User: The site on 5-hydroxyisourate hydrolase mixes exposed hydrophobic side chains with positive charges, small hydroxyl groups and loop backbone. How does a minibinder cover the greasy parts while satisfying the polar ones?

Target: MSISVRVIDSTNGRPVADLAVTLHARENGSWPAVARSRTDSAGKIGSICDEALSYGSYRLVFDTGEYFAERAVDSLYTEVIVSLHHPGDPSDLHVPLLLSPFSYTTYRGFVPETVPAEKV

Starting binder, 89 residues: GEVTPVKIEGLSLKESLDKAKKLVESYVGSSDVVQYFIKIDPVEKTVTLILEDKNDNILIIVIRIPVSEQSKAAKSLRDIVNEALRKKQ

The two are predicted to dock like this:
Amino acid sequence: MSISVRVIDSTNGRPVADLAVTLHARENGSWPAVARSRTDSAGKIGSICDEALSYGSYRLVFDTGEYFAERAVDSLYTEVIVSLHHPGDPSDLHVPLLLSPFSYTTYRGFVPETVPAEKV
Amino acid sequence: GEVTPVKIEGLSLKESLDKAKKLVESYVGSSDVVQYFIKIDPVEKTVTLILEDKNDNILIIVIRIPVSEQSKAAKSLRDIVNEALRKKQ
Repeated sequence: MSISVRVIDSTNGRPVADLAVTLHARENGSWPAVARSRTDSAGKIGSICDEALSYGSYRLVFDTGEYFAERAVDSLYTEVIVSLHHPGDPSDLHVPLLLSPFSYTTYRGFVPETVPAEKV
Repeated sequence: GEVTPVKIEGLSLKESLDKAKKLVESYVGSSDVVQYFIKIDPVEKTVTLILEDKNDNILIIVIRIPVSEQSKAAKSLRDIVNEALRKKQ
């Protein structure tokens, strides 16, 4: 009943560690921060918020500009914001971010097709 | 879960796809794949294949490929994944 994150450097496939990510929840027309964490050595935040998330609108703010600036790398984005719906309990949402200095991608993966036993 | 990065560069398209195929077959043989994703990046001149299993282990293959070959490479990578999944059954 939370949000997990995985951040990967799209130029080399390595995890992006120690990237700050803040979760905001929409409340009465504003977006207070409700949780903050950093990606681990595998580029992951297993659960950004310890409390179950209600149905609603949320934003993940990835401090990508700071990440690249600390590495003396020119980059386009001051930050990356992913706005999403959380359907409420019991869903866990997984948010992947592929990151490079001038491009990012978030996605939902392709689910492998069901294959009949006599075919494929 | 673990992330296994592999970067493939300096090879022909055929050689790159052959290397990717071996990696995919090995991963699929030892993992319960739950999803995959393929990204074409003309700016970085790469095609990336990401495979994820039920235990959050990830294989990421980043292939340097000229822009003109990226569509063909992405289609071939999809075929490689689907064939590996078919063979596992």

Reply: Substitutions can probe that balance. Each step is compared with the baseline, the best design up to that point, and its substitutions carry forward only if it improves on it. Every structure here, and every gain, loss or tie, is computed rather than measured.

User: Binder Y36, in strand 2, rests against target F110, and their backbones share a hydrogen bond. Could Y36M cost the binder some of its grip?

Reply: No, the predicted grip stays as before. M36 keeps the hydrogen bond and leans on target P112 instead. A backbone bond needs no aromatic ring, which may explain the tolerance.

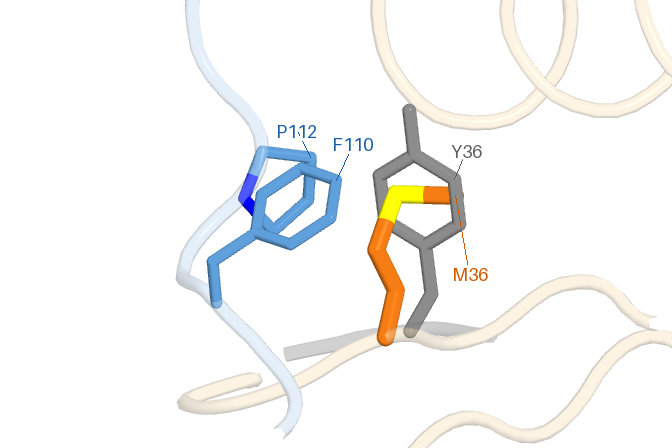
Y36M beside target F110 and P112, with the old side chain gray, the new one orange and target residues blue. The close-ups each come from a single predicted structure, whose polar contacts are dashed; the discussion ignores those that don't recur across predictions.

User: Binder G1, at the tip of the chain, only grazes target R6 and A42. Is G1Y a good or bad idea for binding?

Reply: Neither, really. Modelled binding holds steady. Y1 lies against target A42 and K44, and binder V3 reaches A42, but binder D56 loses its salt bridge to target R6. These changes may cancel.

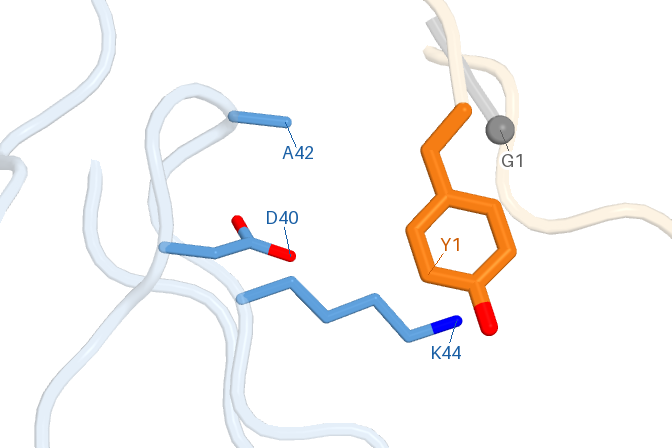
G1Y with target D40, A42 and K44.

User: Binder P5, in strand 1, touches target G13 and R14, and I58, in strand 4, touches target R6. Can I order P5S/I58D without worrying about losing binding?

Reply: Yes, binding is expected to hold. S5 hydrogen-bonds to the G13 backbone and D58 forms a salt bridge with R6. The polar contacts seem to repay the lost packing, and no more.

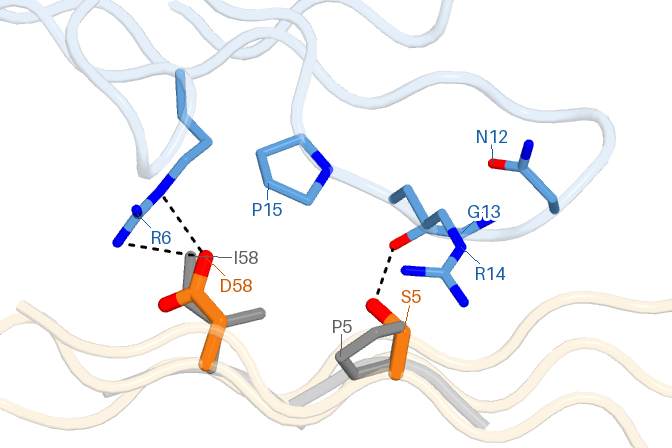
P5S/I58D with target R6, G13 and R14.

User: Binder T46, in strand 3, has no lasting target contact, while I58 sits against target R6. Could T46V/I58L loosen the grip?

Reply: No, the predicted grip tightens, and this becomes the baseline. L58 reaches target I8 as well as R6, while V46 just brushes target S10. Binder K39 also gains contact with S10, and binder F37 with target F110. Leucine's shape may cover the hydrophobic I8 better, but either substitution could be responsible.

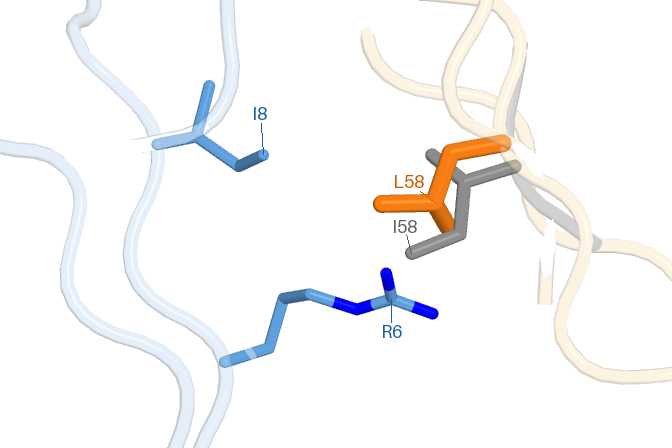
I58L with target R6 and I8.

User: Binder K39, in strand 2, hydrogen-bonds to target S10 and S103 and lies along L98 and T105. K39H: good idea or bad?

Reply: Neither, as computed binding is about level. H39 stays against L98 and T105 and hydrogen-bonds to T105. That may offset losing the serine bonds and two other contacts, binder T48 with the target S10 backbone and binder L58 with target I8.

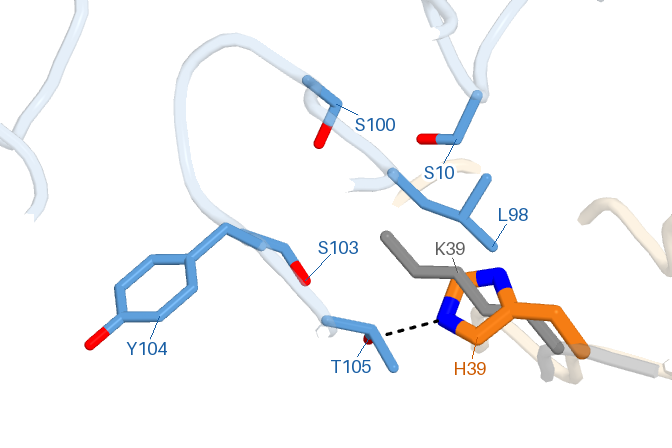
K39H with target S10, L98, S103 and T105.

User: Binder E44, in a loop, touches target T11. Binder D56, in strand 4, forms salt bridges with target R6 and K44, plus a backbone hydrogen bond to R6. Is E44R/D56K safe to order?

Reply: No, binding is predicted to drop sharply. The binder cannot be placed reliably, so its new contacts are unknown. A lysine facing two positive side chains would probably be repelled, though E44R may also contribute.

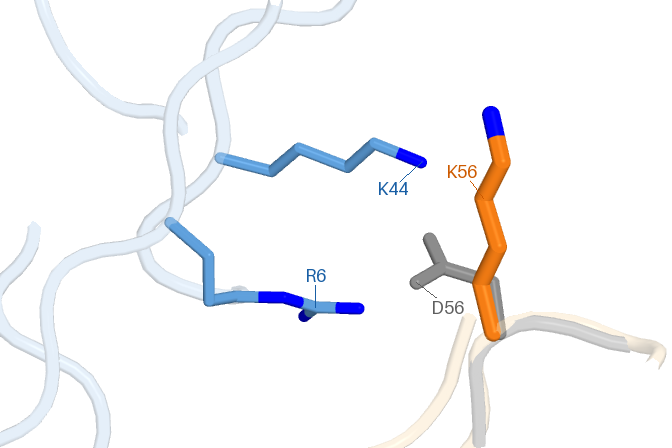
D56K, laid onto the earlier design's pose, with target R6 and K44.

User: Binder V34, in strand 2, skims target F110, V111 and P112, and K39 has its bonds to target S10 and S103. Could V34M/K39Q cost some grip?

Reply: Yes, the modelled grip loosens. M34 remains marginal, while Q39 touches target L98 and trades the serine bonds for one to T105. Binder F37, T48 and L58 each lose a contact. Histidine at 39 gives up much the same without penalty, so the contacts don't fully explain this drop.

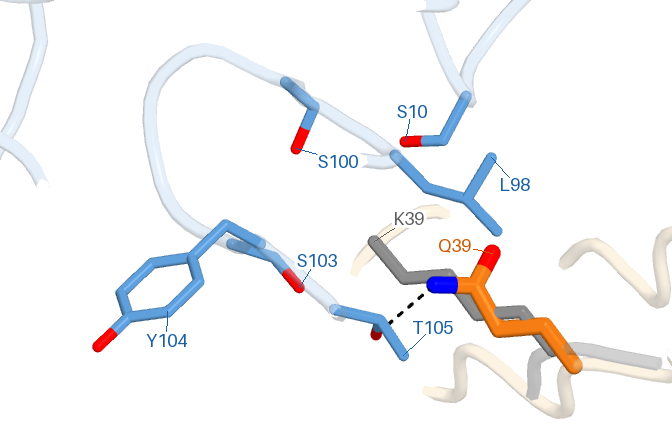
K39Q with target S10, L98, S103 and T105.

User: Binder V62, in strand 4, nestles against target T11 and N12. Is V62H a good or bad idea?

Reply: A bad one: predicted binding falls steeply, and no dependable arrangement of the complex emerges. The larger, more polar ring probably cannot fit where valine meets this target loop.

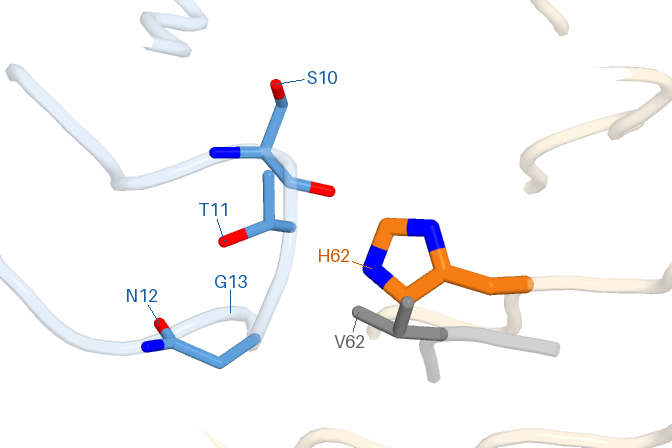
V62H with target S10, T11, N12 and G13.

User: Binder V3, in strand 1, covers target I8 and P15, and K39 bonds to target S10 and S103. Can I order V3T/K39Q without losing binding?

Reply: No, a large loss is expected. T3 leaves I8 and P15 to hydrogen-bond with target R6, Q39 again bonds to target T105, and binder L58 slips off I8. The drop exceeds that of V34M/K39Q, hinting that position 3 does better nonpolar, although V3T is not isolated.

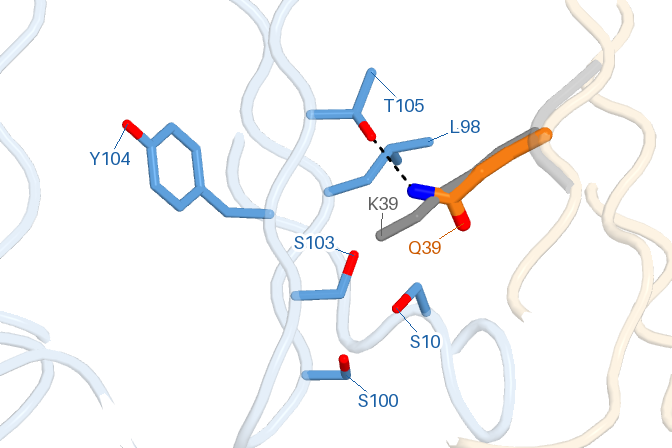
K39Q with target S10, L98, S100 and T105.

User: Binder F37, in strand 2, spreads across target L98, T105, Y107 and F110. Could F37V weaken the grip?

Reply: No, the predicted grip tightens greatly, and F37V joins the baseline. V37 touches only Y107, and its neighbours rearrange. Binder Y36 lets go of target F110, which binder V34 now covers. Binder Q35 settles against target Y107 and moves its hydrogen bond from the backbone of G109 to that of R108. The bulky ring may have kept this strand from seating well, despite its broad contact.

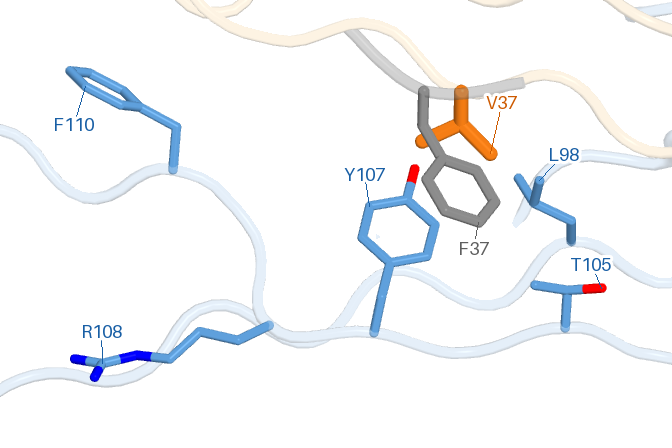
F37V with target L98, T105, Y107, R108 and F110.

User: In binder strand 4, I60 meets target I8 and G13, and V62 meets target T11 and N12. I60L/V62A: good idea or bad?

Reply: Bad, with a large fall in computed binding. L60 keeps only G13, and A62 hardly reaches the target loop. Binder V3 and L58 lose I8 too. Uncovering that hydrophobic side chain is a plausible cause, though the blame cannot be divided.

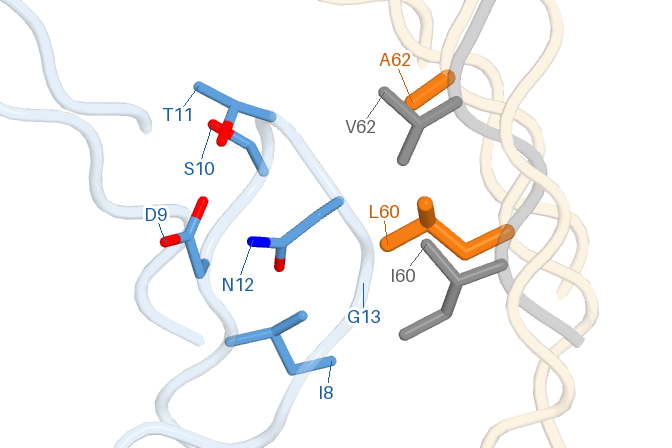
I60L/V62A with target I8, T11, N12 and G13.

User: Binder I50, in strand 3, touches target L98, while I65, in a binder loop, makes no consistent contact. Can I safely order I50V/I65L?

Reply: Yes, predicted binding is about unchanged. V50 still reaches L98, L65 stays out of the interface, and binder Q35 takes over from V34 against target F110. Isoleucine's extra carbon at 50 appears dispensable.

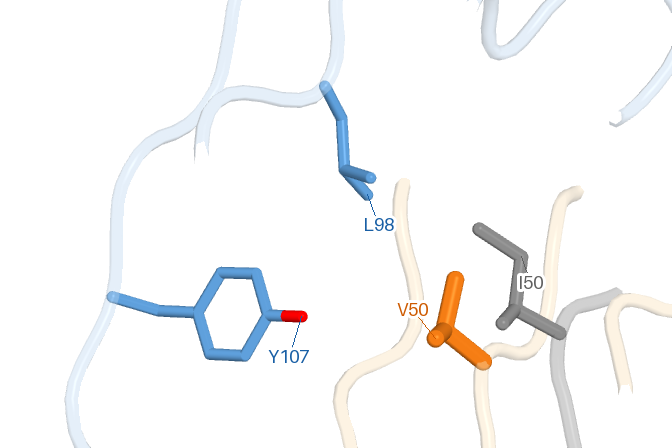
I50V with target L98 and Y107.

User: Binder P5 sits on target G13, and D56 pairs with target R6 and K44. Could P5K/D56Q cost some grip?

Reply: Yes, the modelled grip loosens a great deal. K5 still touches G13. Q56 keeps the backbone bond to R6 but loses both salt bridges, reaching toward target F110 and P112. Binder V3, L58 and I60 also shed contacts. The missing negative charge is a likely cause, with P5K possibly adding to it.

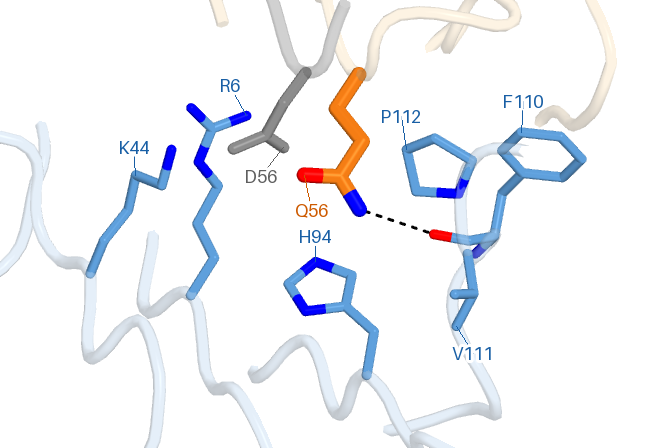
D56Q with target R6, K44, F110 and P112.

User: Binder E44 lies against target T11 and P101, and I60 against target I8 and G13. Is E44F/I60Y good or bad for binding?

Reply: Bad: predicted binding is far weaker, with no trustworthy placement to read contacts from. Tyrosine may be too large so near the target backbone at G13, but E44F could matter too.

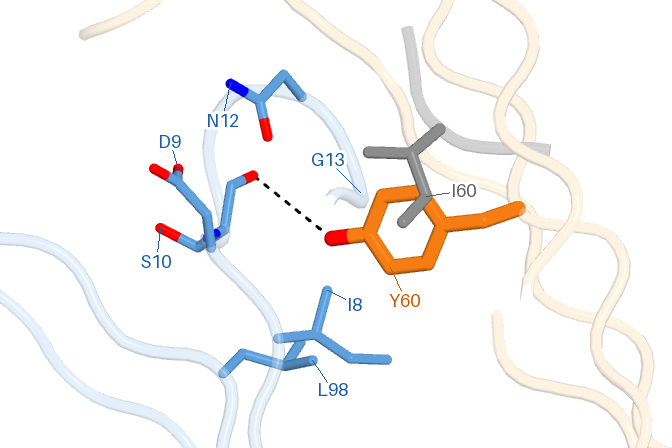
I60Y with target I8, N12, G13 and L98.

User: What about I50V alone, where the binder's isoleucine touches target L98? Can I order that without worry?

Reply: Yes, binding is expected to stay level, so the baseline keeps I50. V50 preserves the L98 contact, with small shifts around binder Q35 and K39. Either side chain seems long enough.

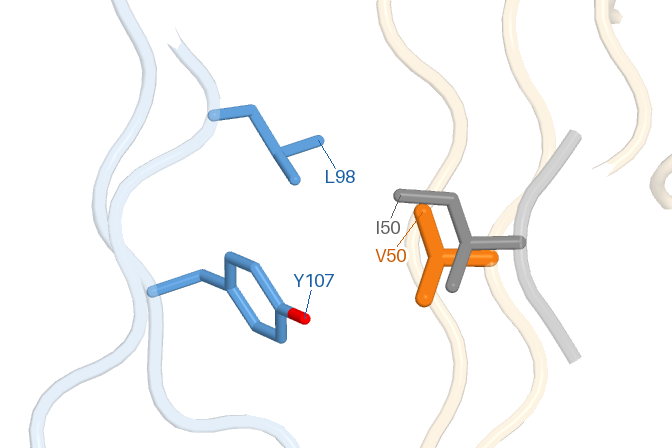
I50V beside target L98 and Y107.

User: Binder L58 spans target R6 and I8, and V62 touches target T11 and N12. Could L58I/V62A loosen the grip?

Reply: Yes, the computed grip weakens. I58 retains only R6, A62 only N12, and binder V3 leaves target I8 and P15. New contacts elsewhere, including a hydrogen bond from binder E52 to target Y107, apparently fail to make up for the thinner packing.

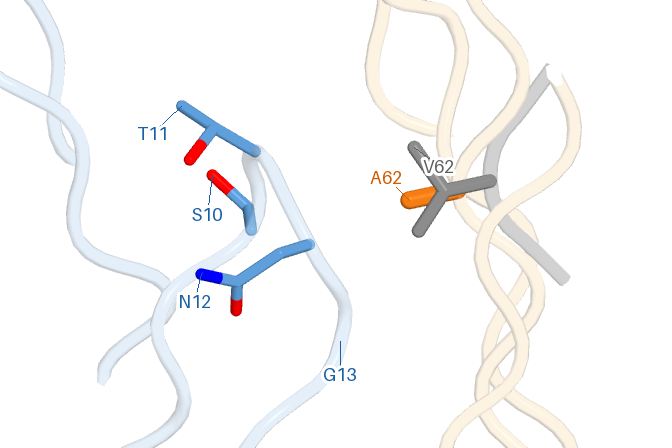
V62A with target S10, T11, N12 and G13.

User: Binder I50 rests on target L98, and I60 on target I8 and G13. I50V/I60V: good idea or bad?

Reply: Good idea. Predicted affinity rises, and both enter the baseline. The valines keep the same partners, and binder K39 adds contact with target S10. Since I50V alone is neutral, the gain points to I60V, at least alongside V50. A shorter side chain with the same branching may let the strand sit closer.

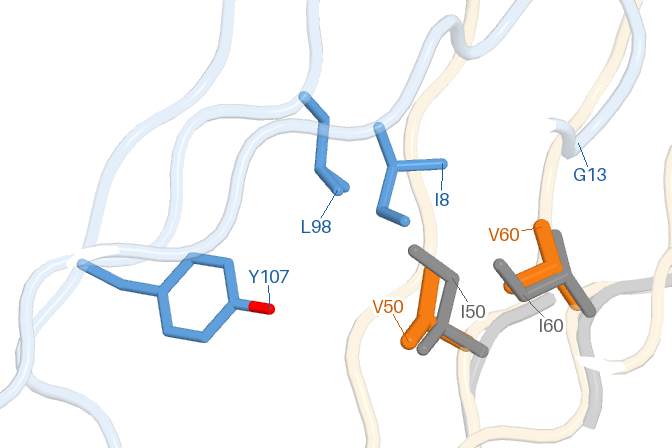
I50V/I60V with target I8, G13, L98 and Y107.

User: Binder D41, in strand 2, hydrogen-bonds to target S100, and D56 bridges target R6 and K44. Can I order D41T/D56L without losing binding?

Reply: No, binding is predicted to drop. T41 only grazes target S100 and S103. L56 keeps its backbone bond to R6 and touches target P112, but cannot form salt bridges. Binder K39 also loses its bond to S100. Lost polar contacts at either site could account for the decline.

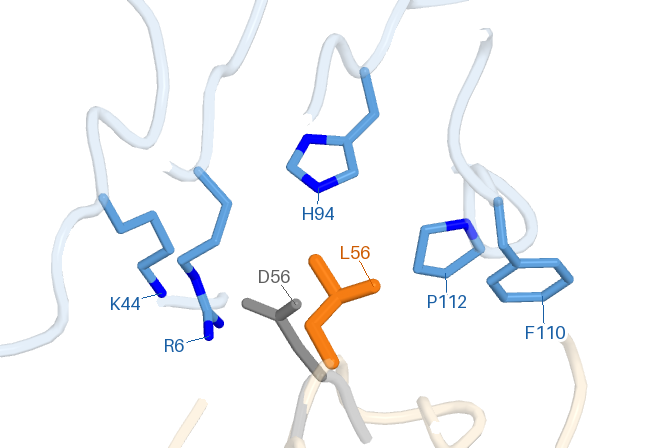
D56L with target R6, K44 and P112.

User: Which design comes out best overall?

Reply: The one carrying F37V/T46V/I50V/I58L/I60V. It is predicted to bind far better than the start, and its interface is modelled with confidence.

Final binder: GEVTPVKIEGLSLKESLDKAKKLVESYVGSSDVVQYVIKIDPVEKVVTLVLEDKNDNLLVIVIRIPVSEQSKAAKSLRDIVNEALRKKQ

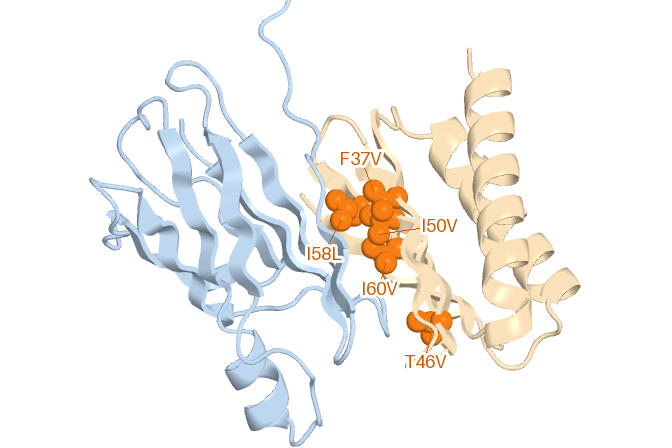
The whole final complex, with the target pale blue, the binder pale orange and side chains that differ from the start as orange spheres.

User: So what does this target want from a binder?

Reply: The predictions favor compact hydrophobic side chains flanked by matched polar ones. Binder V3, L58 and V60 together cover target I8, while binder V62 fits against target T11 and N12. At binder 37, facing target Y107, valine does much better than phenylalanine. At binder 50, valine or isoleucine serves to cover target L98.

Among the polar positions, they favor aspartate at binder 56, opposite target R6 and K44. Every variant replacing it fares worse, though each carries a second substitution. Binder K39 and D41 hydrogen-bond to the target's serines, and binder Q35 and T48 to its loop backbone. Histidine is tolerated at 39, whereas both variants with glutamine there lose ground.

The predictions argue against histidine at binder 62. From paired substitutions, and so less firmly, they also disfavor alanine at 62, leucine or tyrosine at 60, threonine at 3 or 41, and arginine or phenylalanine at 44. Extra contact at the edge, as with G1Y, brings no computed gain. What they reward is a side chain sized to its place, with target I8 covered and the salt bridges intact.